# Side-chain swaps in a minibinder against a Burkholderiales spermine/spermidine acetyltransferase

The target was a spermine/spermidine acetyltransferase from Burkholderiales, a member of an enzyme family that acetylates polyamines.

Target sequence: MTISLRPVTADNFDIISELPLLPQQRDYLASNDYSIAQASFYPATMHTRAVYCDEEVIGFLMFVSPDADDPPGYYQIWRFMVDHRRQGQGHGRAALALALAEIRARPDARSIEICYKPGNANAKQFYASMGFVEKGMDADGNDMLAVIDLA

The site combined a helical surface, bearing aromatic and acidic side chains, with neighbouring strands and loops. A 92-residue minibinder approached it with its second and third helices and a tail comprising a loop and a short strand.

Starting binder sequence: SFDDLIDDLRAAFRDFLRAARRRASGEESDSTVRDALRVFNEPLREVLRAALRGTADERARARDVFRDIFRAIARNRDVFGGLFFRFRFFAI

Structure prediction before any mutation:
């Protein structure tokens, strides 16, 4: 089985739009549809990807390159989900590794930030295992921020 | 029709924004705002689906309405709170 990241297209949109999450995972999440619509307005900085396992769409991610108000080389991963039926199989790790590699290949990349709800122990352990270091809560106090320094 | 989808999206967003404002002023529950968000997601999906398979004009019109909605969210981010966090992670 091979994990790959591919563009969002008319051919895979319906599957991405319908990728299931558990109810508690969906209550406060911006939908994949919202993320795709948002990125269409900011195509230079918001980069959407479909996550494939072989030829099956299993997930979605979006990363954001720095804008004028960001620190130089400050990349963020804003969205990252895998179909709940396909979680726990190492696919998330493989997909995130590919996203990190794509960002590292950018000549201006200096750091990569993600965040997660502080009570989400699975996310905390997962991102720590990928090299993210917690930096503290965001300004609104909603999420823990974690960063990989690419120096 | 595509025009009907656009009208449905705008109406659903208007209702969602109203619910979010009422919650921010203490006049509405979190559950009502979450329900309005779920209702908003359906016409959003339908417009995206139609635009991706539609004409260049339909795609441009979809992008115009998305721009209007995103600007409204940005102008009112104090009332939307965590509903449109930059960071959403459910992958493991």
């Amino acid at each position: 089985m091979t994990i790959s990241l591919r563009p969002v297209t008319a051919d895979n949109f319906d599957i991405i739009s319908e990728l299931p999450l558990l109810p508690q995972q969906r209550d406060y999440l911006a939908s994949n549809d919202y993320s795709i619509a948002q990125a269409s307005f900011y195509p230079a900085t918001m980069h959407t990807r479909a996550v494939y396992c072989d030829e099956e769409v299993i997930g979605f991610l979006m990363f954001v390159s720095p804008d004028a108000d960001d620190p130089p080389g400050y990349y963020q991963i804003w969205r990252f989900m895998v179909d709940h039926r396909r979680q726990g199989q190492g696919h998330g790790r493989a997909a995130l590794a590919l996203a990190l590699a794509e960002i590292r290949a950018r000549p201006d990349a200096r750091s990569i930030e993600i965040c997660y709800k502080p009570g989400n122990a699975n996310a905390k352990q997962f991102y720590a295992s990928m090299g993210f270091v917690e930096k503290g809560m965001d300004a609104d106090g909603n999420d823990m921020l974690a960063v990989i320094d690419l120096a | 029709s595509f025009d009907d989808l656009i009208d449905d999206l705008r109406a659903a967003f208007r209702d969602f924004l109203r619910a979010a404002r009422r919650r921010a002023s203490g006049e509405e529950s979190d559950s009502t705002v979450r329900d309005a968000l779920r209702v908003f997601n359906e016409p959003l999906r339908e417009v995206l689906r139609a635009a991706l398979r539609g004409t260049a004009d339909e795609r441009a019109r979809a992008r115009d309405v998305f721009r209007d909605i995103f600007r409204a969210i940005a102008r009112n981010r104090d009332v939307f709170g965590g509903l449109f966090f930059r960071f959403r992670f459910f992958a493991i």

All structures and effects on binding described here were computed, and none was measured. Each mutant was made from the best design so far and compared with it.

## I73D

Binding was assessed for I73D, and the mutant was predicted to bind about as strongly as the starting design. In the binder's third helix, I73 had rested against the target's Y34, whereas aspartate formed a hydrogen bond with that residue. Tyrosine offers both a ring and a hydroxyl, so one kind of contact may have compensated for the other. The swap was not kept.

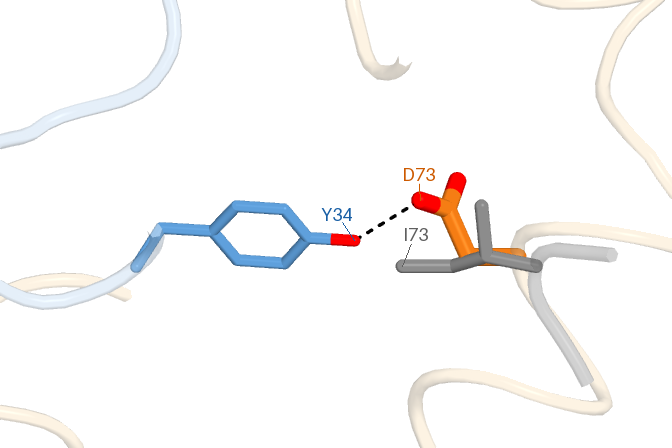
I73D beside the target's Y34, with the old side chain in gray, the new one in orange and target residues in blue. These views use one predicted model apiece and draw its polar contacts as dashes; the discussion ignores those that don't recur across predictions.

## A91Q

Should the binder carry A91Q, its affinity was expected to hold steady. A91, in the binder's short strand, had lain against the target's F80 and M81. The longer, polar glutamine met the target's Q87 instead, apparently an even exchange, and alanine was retained.

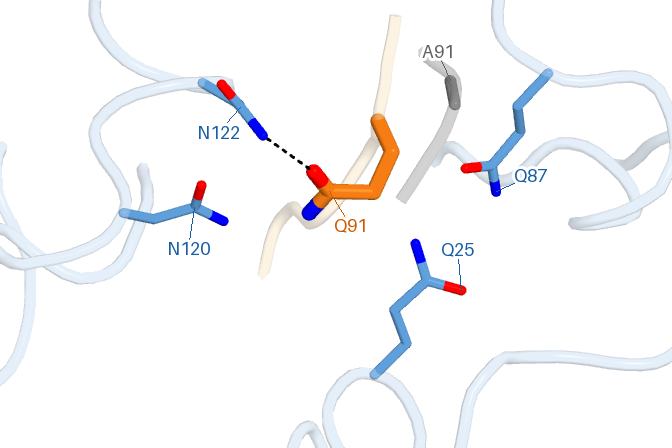
A91Q near the target's Q25, Q87, N120 and N122, with the old binder laid onto the new pose.

## R86Q and F87Y

Following R86Q and F87Y, predicted binding was essentially unaltered. In the binder's loop, R86 had hydrogen-bonded to the target's Q76 and leaned on W78, while glutamine only grazed the target's R79. Next door, F87 had made glancing contacts, but tyrosine hydrogen-bonded to the target's Q76 and W78 and packed against W78 and C115. The hold on Q76 thus passed between neighbours, which may explain the balance. Neither swap was adopted.

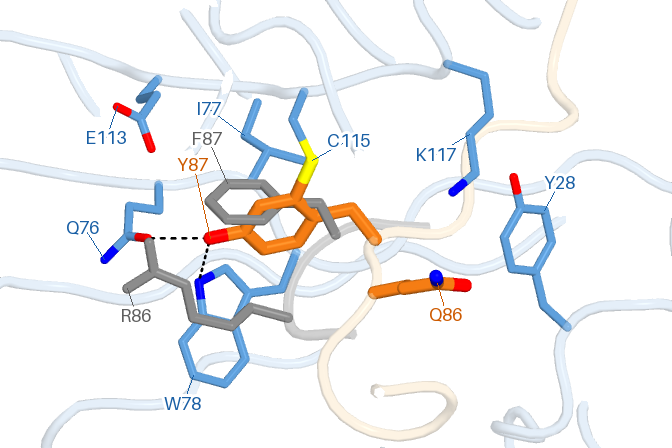
R86Q and F87Y near the target's Q76, W78 and C115.

## R49Q and F70Y

With R49Q and F70Y, binding was predicted to be poorer. R49, in the binder's second helix, had formed a salt bridge with the target's D14 and packed against F13. F70, in the third helix, had sat against the target's Y34, Q38 and F41. The swaps removed a positive charge and added a hydroxyl at a largely aromatic patch, but the mutant could not be placed reliably on the target. Its contacts were therefore uncertain, and neither swap could be singled out. Both were discarded.

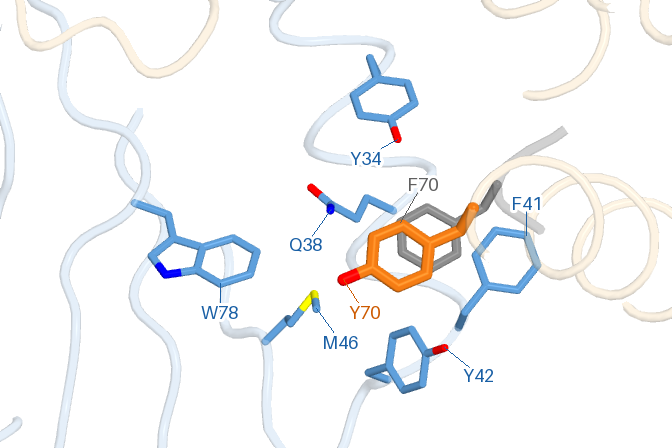
F70Y among the target's Y34, Q38, F41 and Y42.

## F87P and I92P

On introducing F87P and I92P, what emerged was steady predicted binding. Proline at binder position 87 settled against the target's W78 and C115, which phenylalanine had only brushed. At the binder's last position, proline kept isoleucine's contact with the target's F126, lost N122 and made a backbone hydrogen bond with G88. The tail seemed to accommodate these rigid residues without benefiting, and the starting design remained in place.

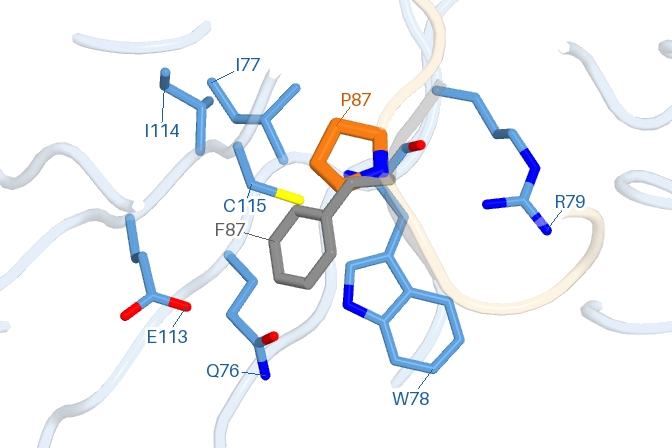
F87P beside the target's W78, R79 and C115.

## R53K and F87Y

The mutant carrying R53K and F87Y was predicted to bind about as strongly as the best design so far. R53, in the binder's second helix, had hydrogen-bonded to the backbone of the target's A10 and formed a salt bridge with D14. Lysine kept the charge but scarcely reached either. The binder's Y87 this time lay against the target's L29, suggesting that the loop had no single preferred arrangement. The contacts did not clearly explain why losing the arginine's bonds was tolerated. Neither swap was kept.

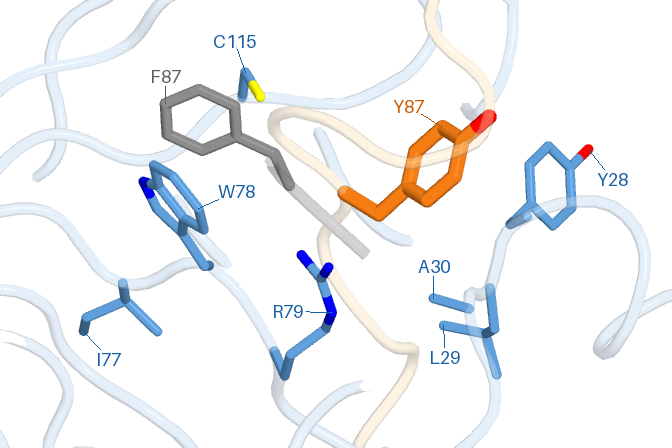
F87Y near the target's L29, W78 and R79.

## F89R

Were the binder to carry F89R, its modelled affinity would stay about level. F89, in the binder's strand, had packed against the target's I77 and F80, whereas arginine merely skimmed W78, R79 and F80. A new backbone hydrogen bond from the binder's F87 to the target's R79 may have offset the lost packing. Phenylalanine was retained.

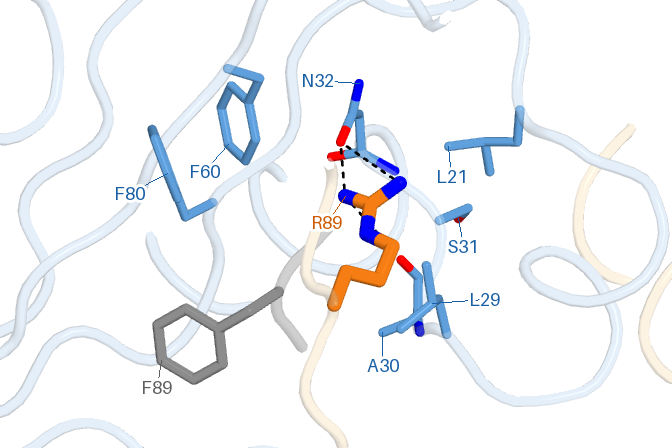
F89R near the target's L21, L29 and F80.

## L48V and A51M

Following L48V and A51M, predicted binding was greatly enhanced. Both positions lay in the binder's second helix, about a turn apart. L48 had covered the target's F13, D33 and A37, and the smaller valine kept F13 and D33. A51 had made no lasting contact, but methionine extended to the target's A37 and S40. In the loop, the binder's L83 and F84 also gained contact with the target's L29 and A30, respectively.

Shortening one side chain while lengthening its neighbour plausibly fitted the helix more closely around the target's small A37. Neither swap was tested alone, so the gain belonged to the pair. This mutant became the best design so far.

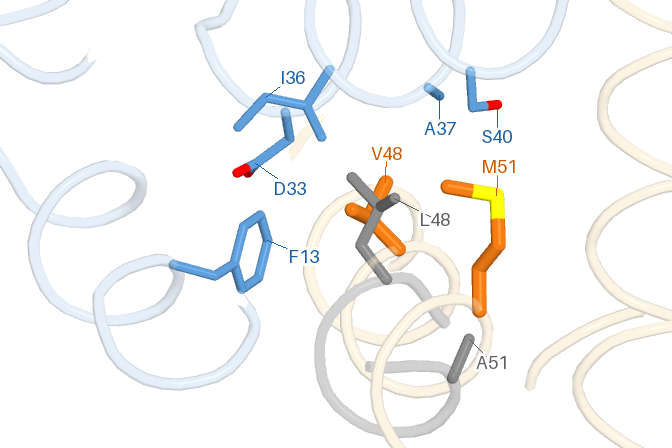
L48V and A51M facing the target's F13, D33, A37 and S40.

## F70L

With F70L added, binding was expected to be far better. The binder's F70 had by then been touching the target's Y34, A37, Q38 and F41, and leucine kept all but A37. Around it, the binder's V48 reached the target's A37, F66 met Y34, and R63 formed a hydrogen bond with S40. The binder's R45 lost its salt bridge to the target's D33 and its bond to the S17 backbone, and M51 left S40.

Leucine is hydrophobic but less bulky than phenylalanine, and it may have let the third helix settle closer while still filling the patch. The swap was carried forward with L48V and A51M.

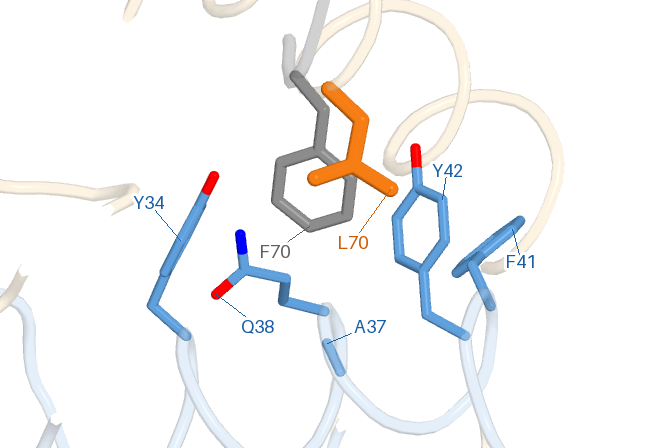
F70L against the target's Y34, A37, Q38 and F41.

## L70V

On introducing L70V, the prediction was much looser binding. Valine still touched the target's Y34 and F41 but, unlike leucine, missed Q38. The binder's F66 also lost the target's Q38, and R63 lost its hydrogen bond to S40. Valine is shorter and branches next to the backbone, so it probably underfilled a space that leucine suited. Leucine stayed.

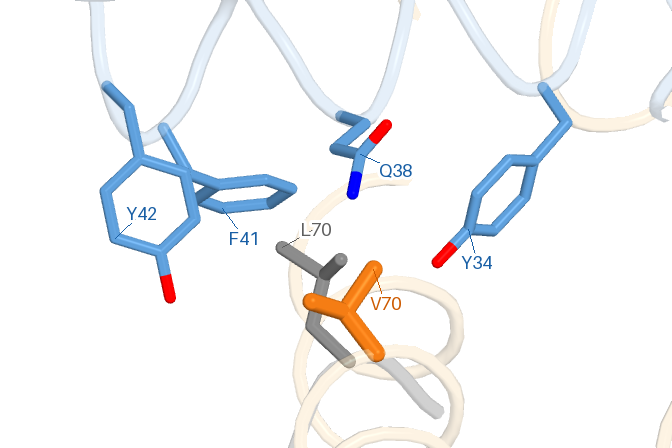
L70V among the target's Y34, Q38 and F41.

## R86H

When binding was assessed for R86H, the mutant was predicted to roughly match the best design so far. Histidine gave up arginine's hydrogen bond to the target's Q76 and only brushed W78, R79 and C115. The binder's F84 and F90 lost contacts with the target's Q38 and Y127, respectively, while R45 regained its salt bridge with D33. The bond to Q76 appeared dispensable, but the swap offered no advantage and was dropped.

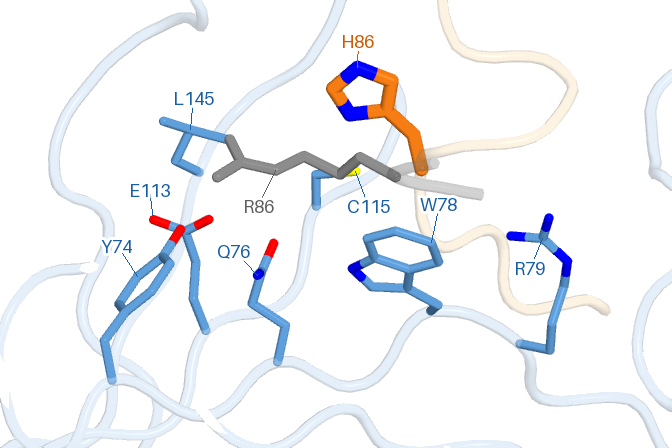
R86H near the target's Q76, W78, R79 and C115.

## L70V and F87L

Should the binder carry L70V and F87L, its affinity was expected to fall sharply. Valine again missed the target's Q38, and the binder's V48, R63 and F66 lost their respective contacts with A37, S40 and Y34. In the loop, leucine at position 87 met the target's W78, where phenylalanine had met L29. L70V alone had produced a large loss, so it was the likely cause, and F87L did not rescue it. Both were rejected.

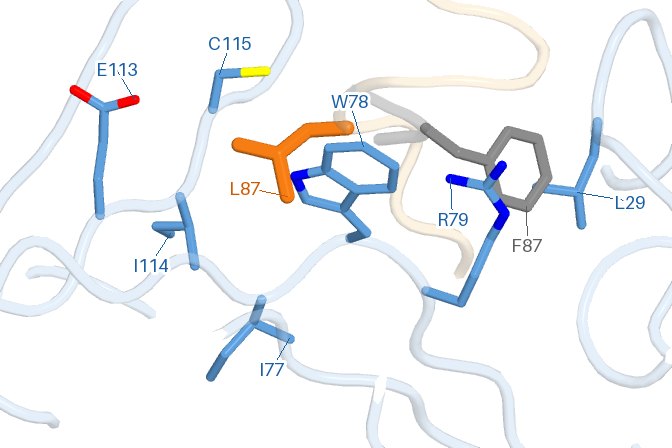
F87L near the target's L29, W78 and R79.

## R49Q

Following R49Q alone, predicted binding was greatly reduced. The binder's arginine had packed against the target's F13 and paired with D14. Neutral glutamine did neither, instead hydrogen-bonding to the target's D33, and the binder shifted on the surface. Some new packing appeared, but the binder's R34 lost its salt bridge with the target's D27, and R45 lost its hydrogen bond to S17.

R49 therefore seemed to hold the second helix in register, which was also consistent with the earlier result for R49Q with F70Y. Arginine was retained.

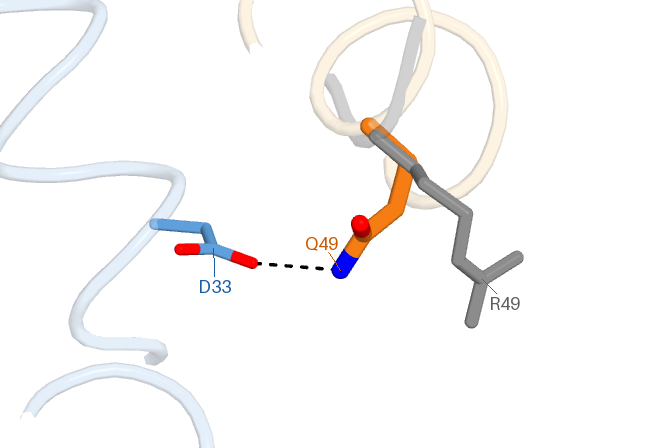
R49Q and the target's D33, with the old binder laid onto the new pose.

## R88M

With R88M, binding was predicted to be comparable. R88, in the binder's loop, had touched the target's C115. Methionine nestled among the target's I77, F80, I114, C115 and Y127, and the binder's F87 gained a backbone hydrogen bond with W78. These hydrophobic surroundings suited methionine chemically, and the contacts did not explain the absence of a gain. The swap was not adopted.

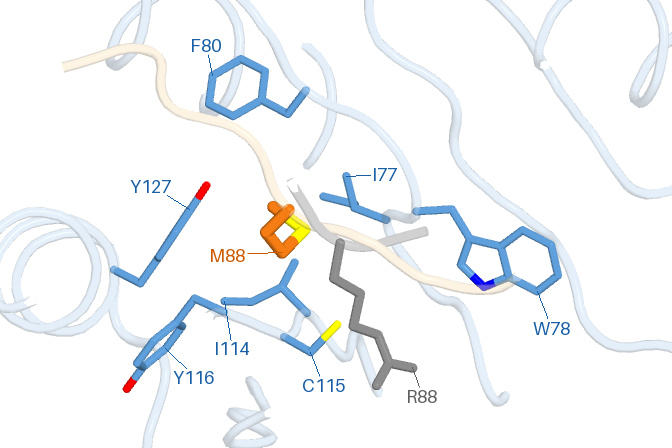
R88M among the target's I77, F80, I114, C115 and Y127.

## M51F and L52V

On introducing M51F and L52V, modelled binding became much looser. In the binder's second helix, M51 had rested on the target's A37, whereas phenylalanine met S40 instead. Valine at position 52 kept leucine's contact with the target's F13 and added A10. The binder's F66 also lost the target's Q38. A rigid ring may have fitted less well than flexible methionine, although this mutant alone could not separate the swaps. It was set aside.

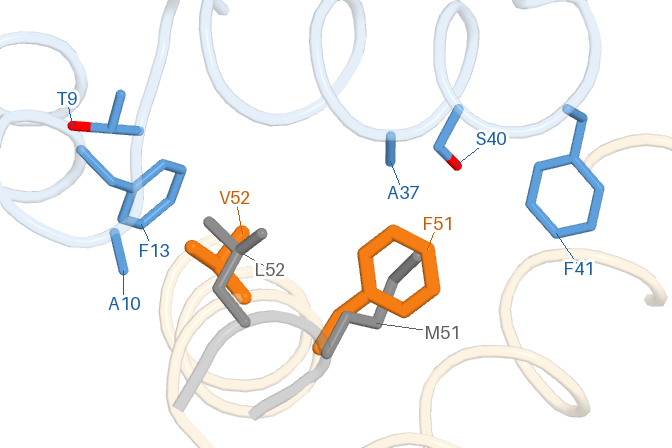
M51F and L52V near the target's A10, F13, A37 and S40.

## L52V

Assessed by itself, L52V gave a mutant predicted to bind about as strongly as the best design so far. Valine again touched the target's A10 and F13. The binder's R45 regained its salt bridge with the target's D33 and R49 packed against D14, while L70 lost Y34. This tolerance suggested that the preceding loss arose from M51F, alone or in combination with L52V. Leucine was kept.

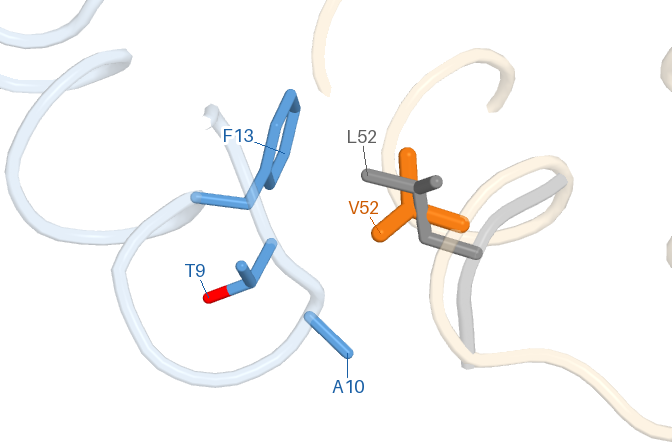
L52V beside the target's T9, A10 and F13.

## I92L

Were the binder to carry I92L, its affinity was expected to change little. At the end of the binder's tail, leucine preserved the backbone hydrogen bond with the target's G88 and the packing against F126, losing contact with G92. The two isomers seemed nearly interchangeable here, and isoleucine remained.

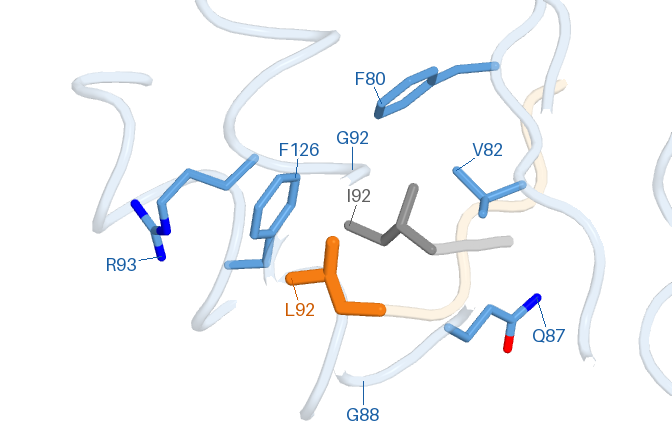
I92L near the target's G88, G92 and F126.

## The final design

The best design overall carried L48V, A51M and F70L. It was predicted to bind far more strongly than the starting design, and its interface was modelled with confidence.

Final binder sequence: SFDDLIDDLRAAFRDFLRAARRRASGEESDSTVRDALRVFNEPLREVVRAMLRGTADERARARDVFRDILRAIARNRDVFGGLFFRFRFFAI

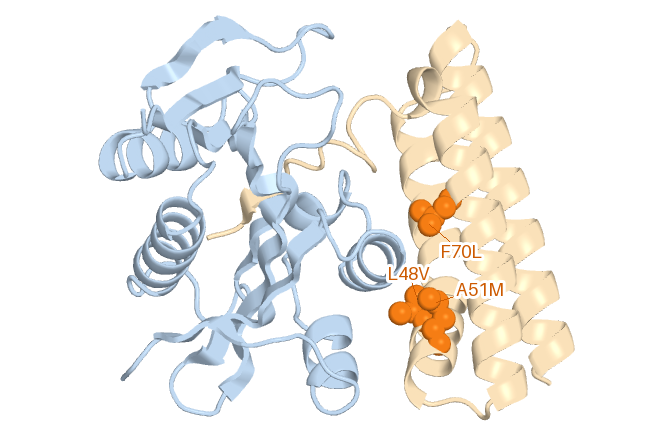
The final complex, with the target in pale blue, the binder in pale orange and the side chains that differ from the start as orange spheres.

## What the target asks of a binder

The predictions favored closely fitted hydrophobic side chains against the target's helices. At binder position 70, facing the target's Y34, Q38 and F41, leucine was preferred to both the larger phenylalanine and the shorter valine. Valine at 48 and methionine at 51 were favored as a pair over the target's F13, D33 and A37, while position 52 accepted leucine or valine against F13. Beside this packing, the predictions favored arginine at binder position 49, paired with the target's D14. The binder's R34, R45 and R53 supplied further salt bridges in the final model, though lysine at 53 was tolerated in the one mutant that carried it.

The swaps to avoid, on these predictions, were valine at 70, glutamine at 49 and probably phenylalanine at 51. Tyrosine at 70 was never tested alone and remained uncertain. Position 73 and the tail positions tested between 86 and 92 accepted varied chemistry without a gain, even when contacts were added. Predicted affinity responded chiefly to side-chain fit at binder positions 48, 51 and 70 and to keeping arginine at 49.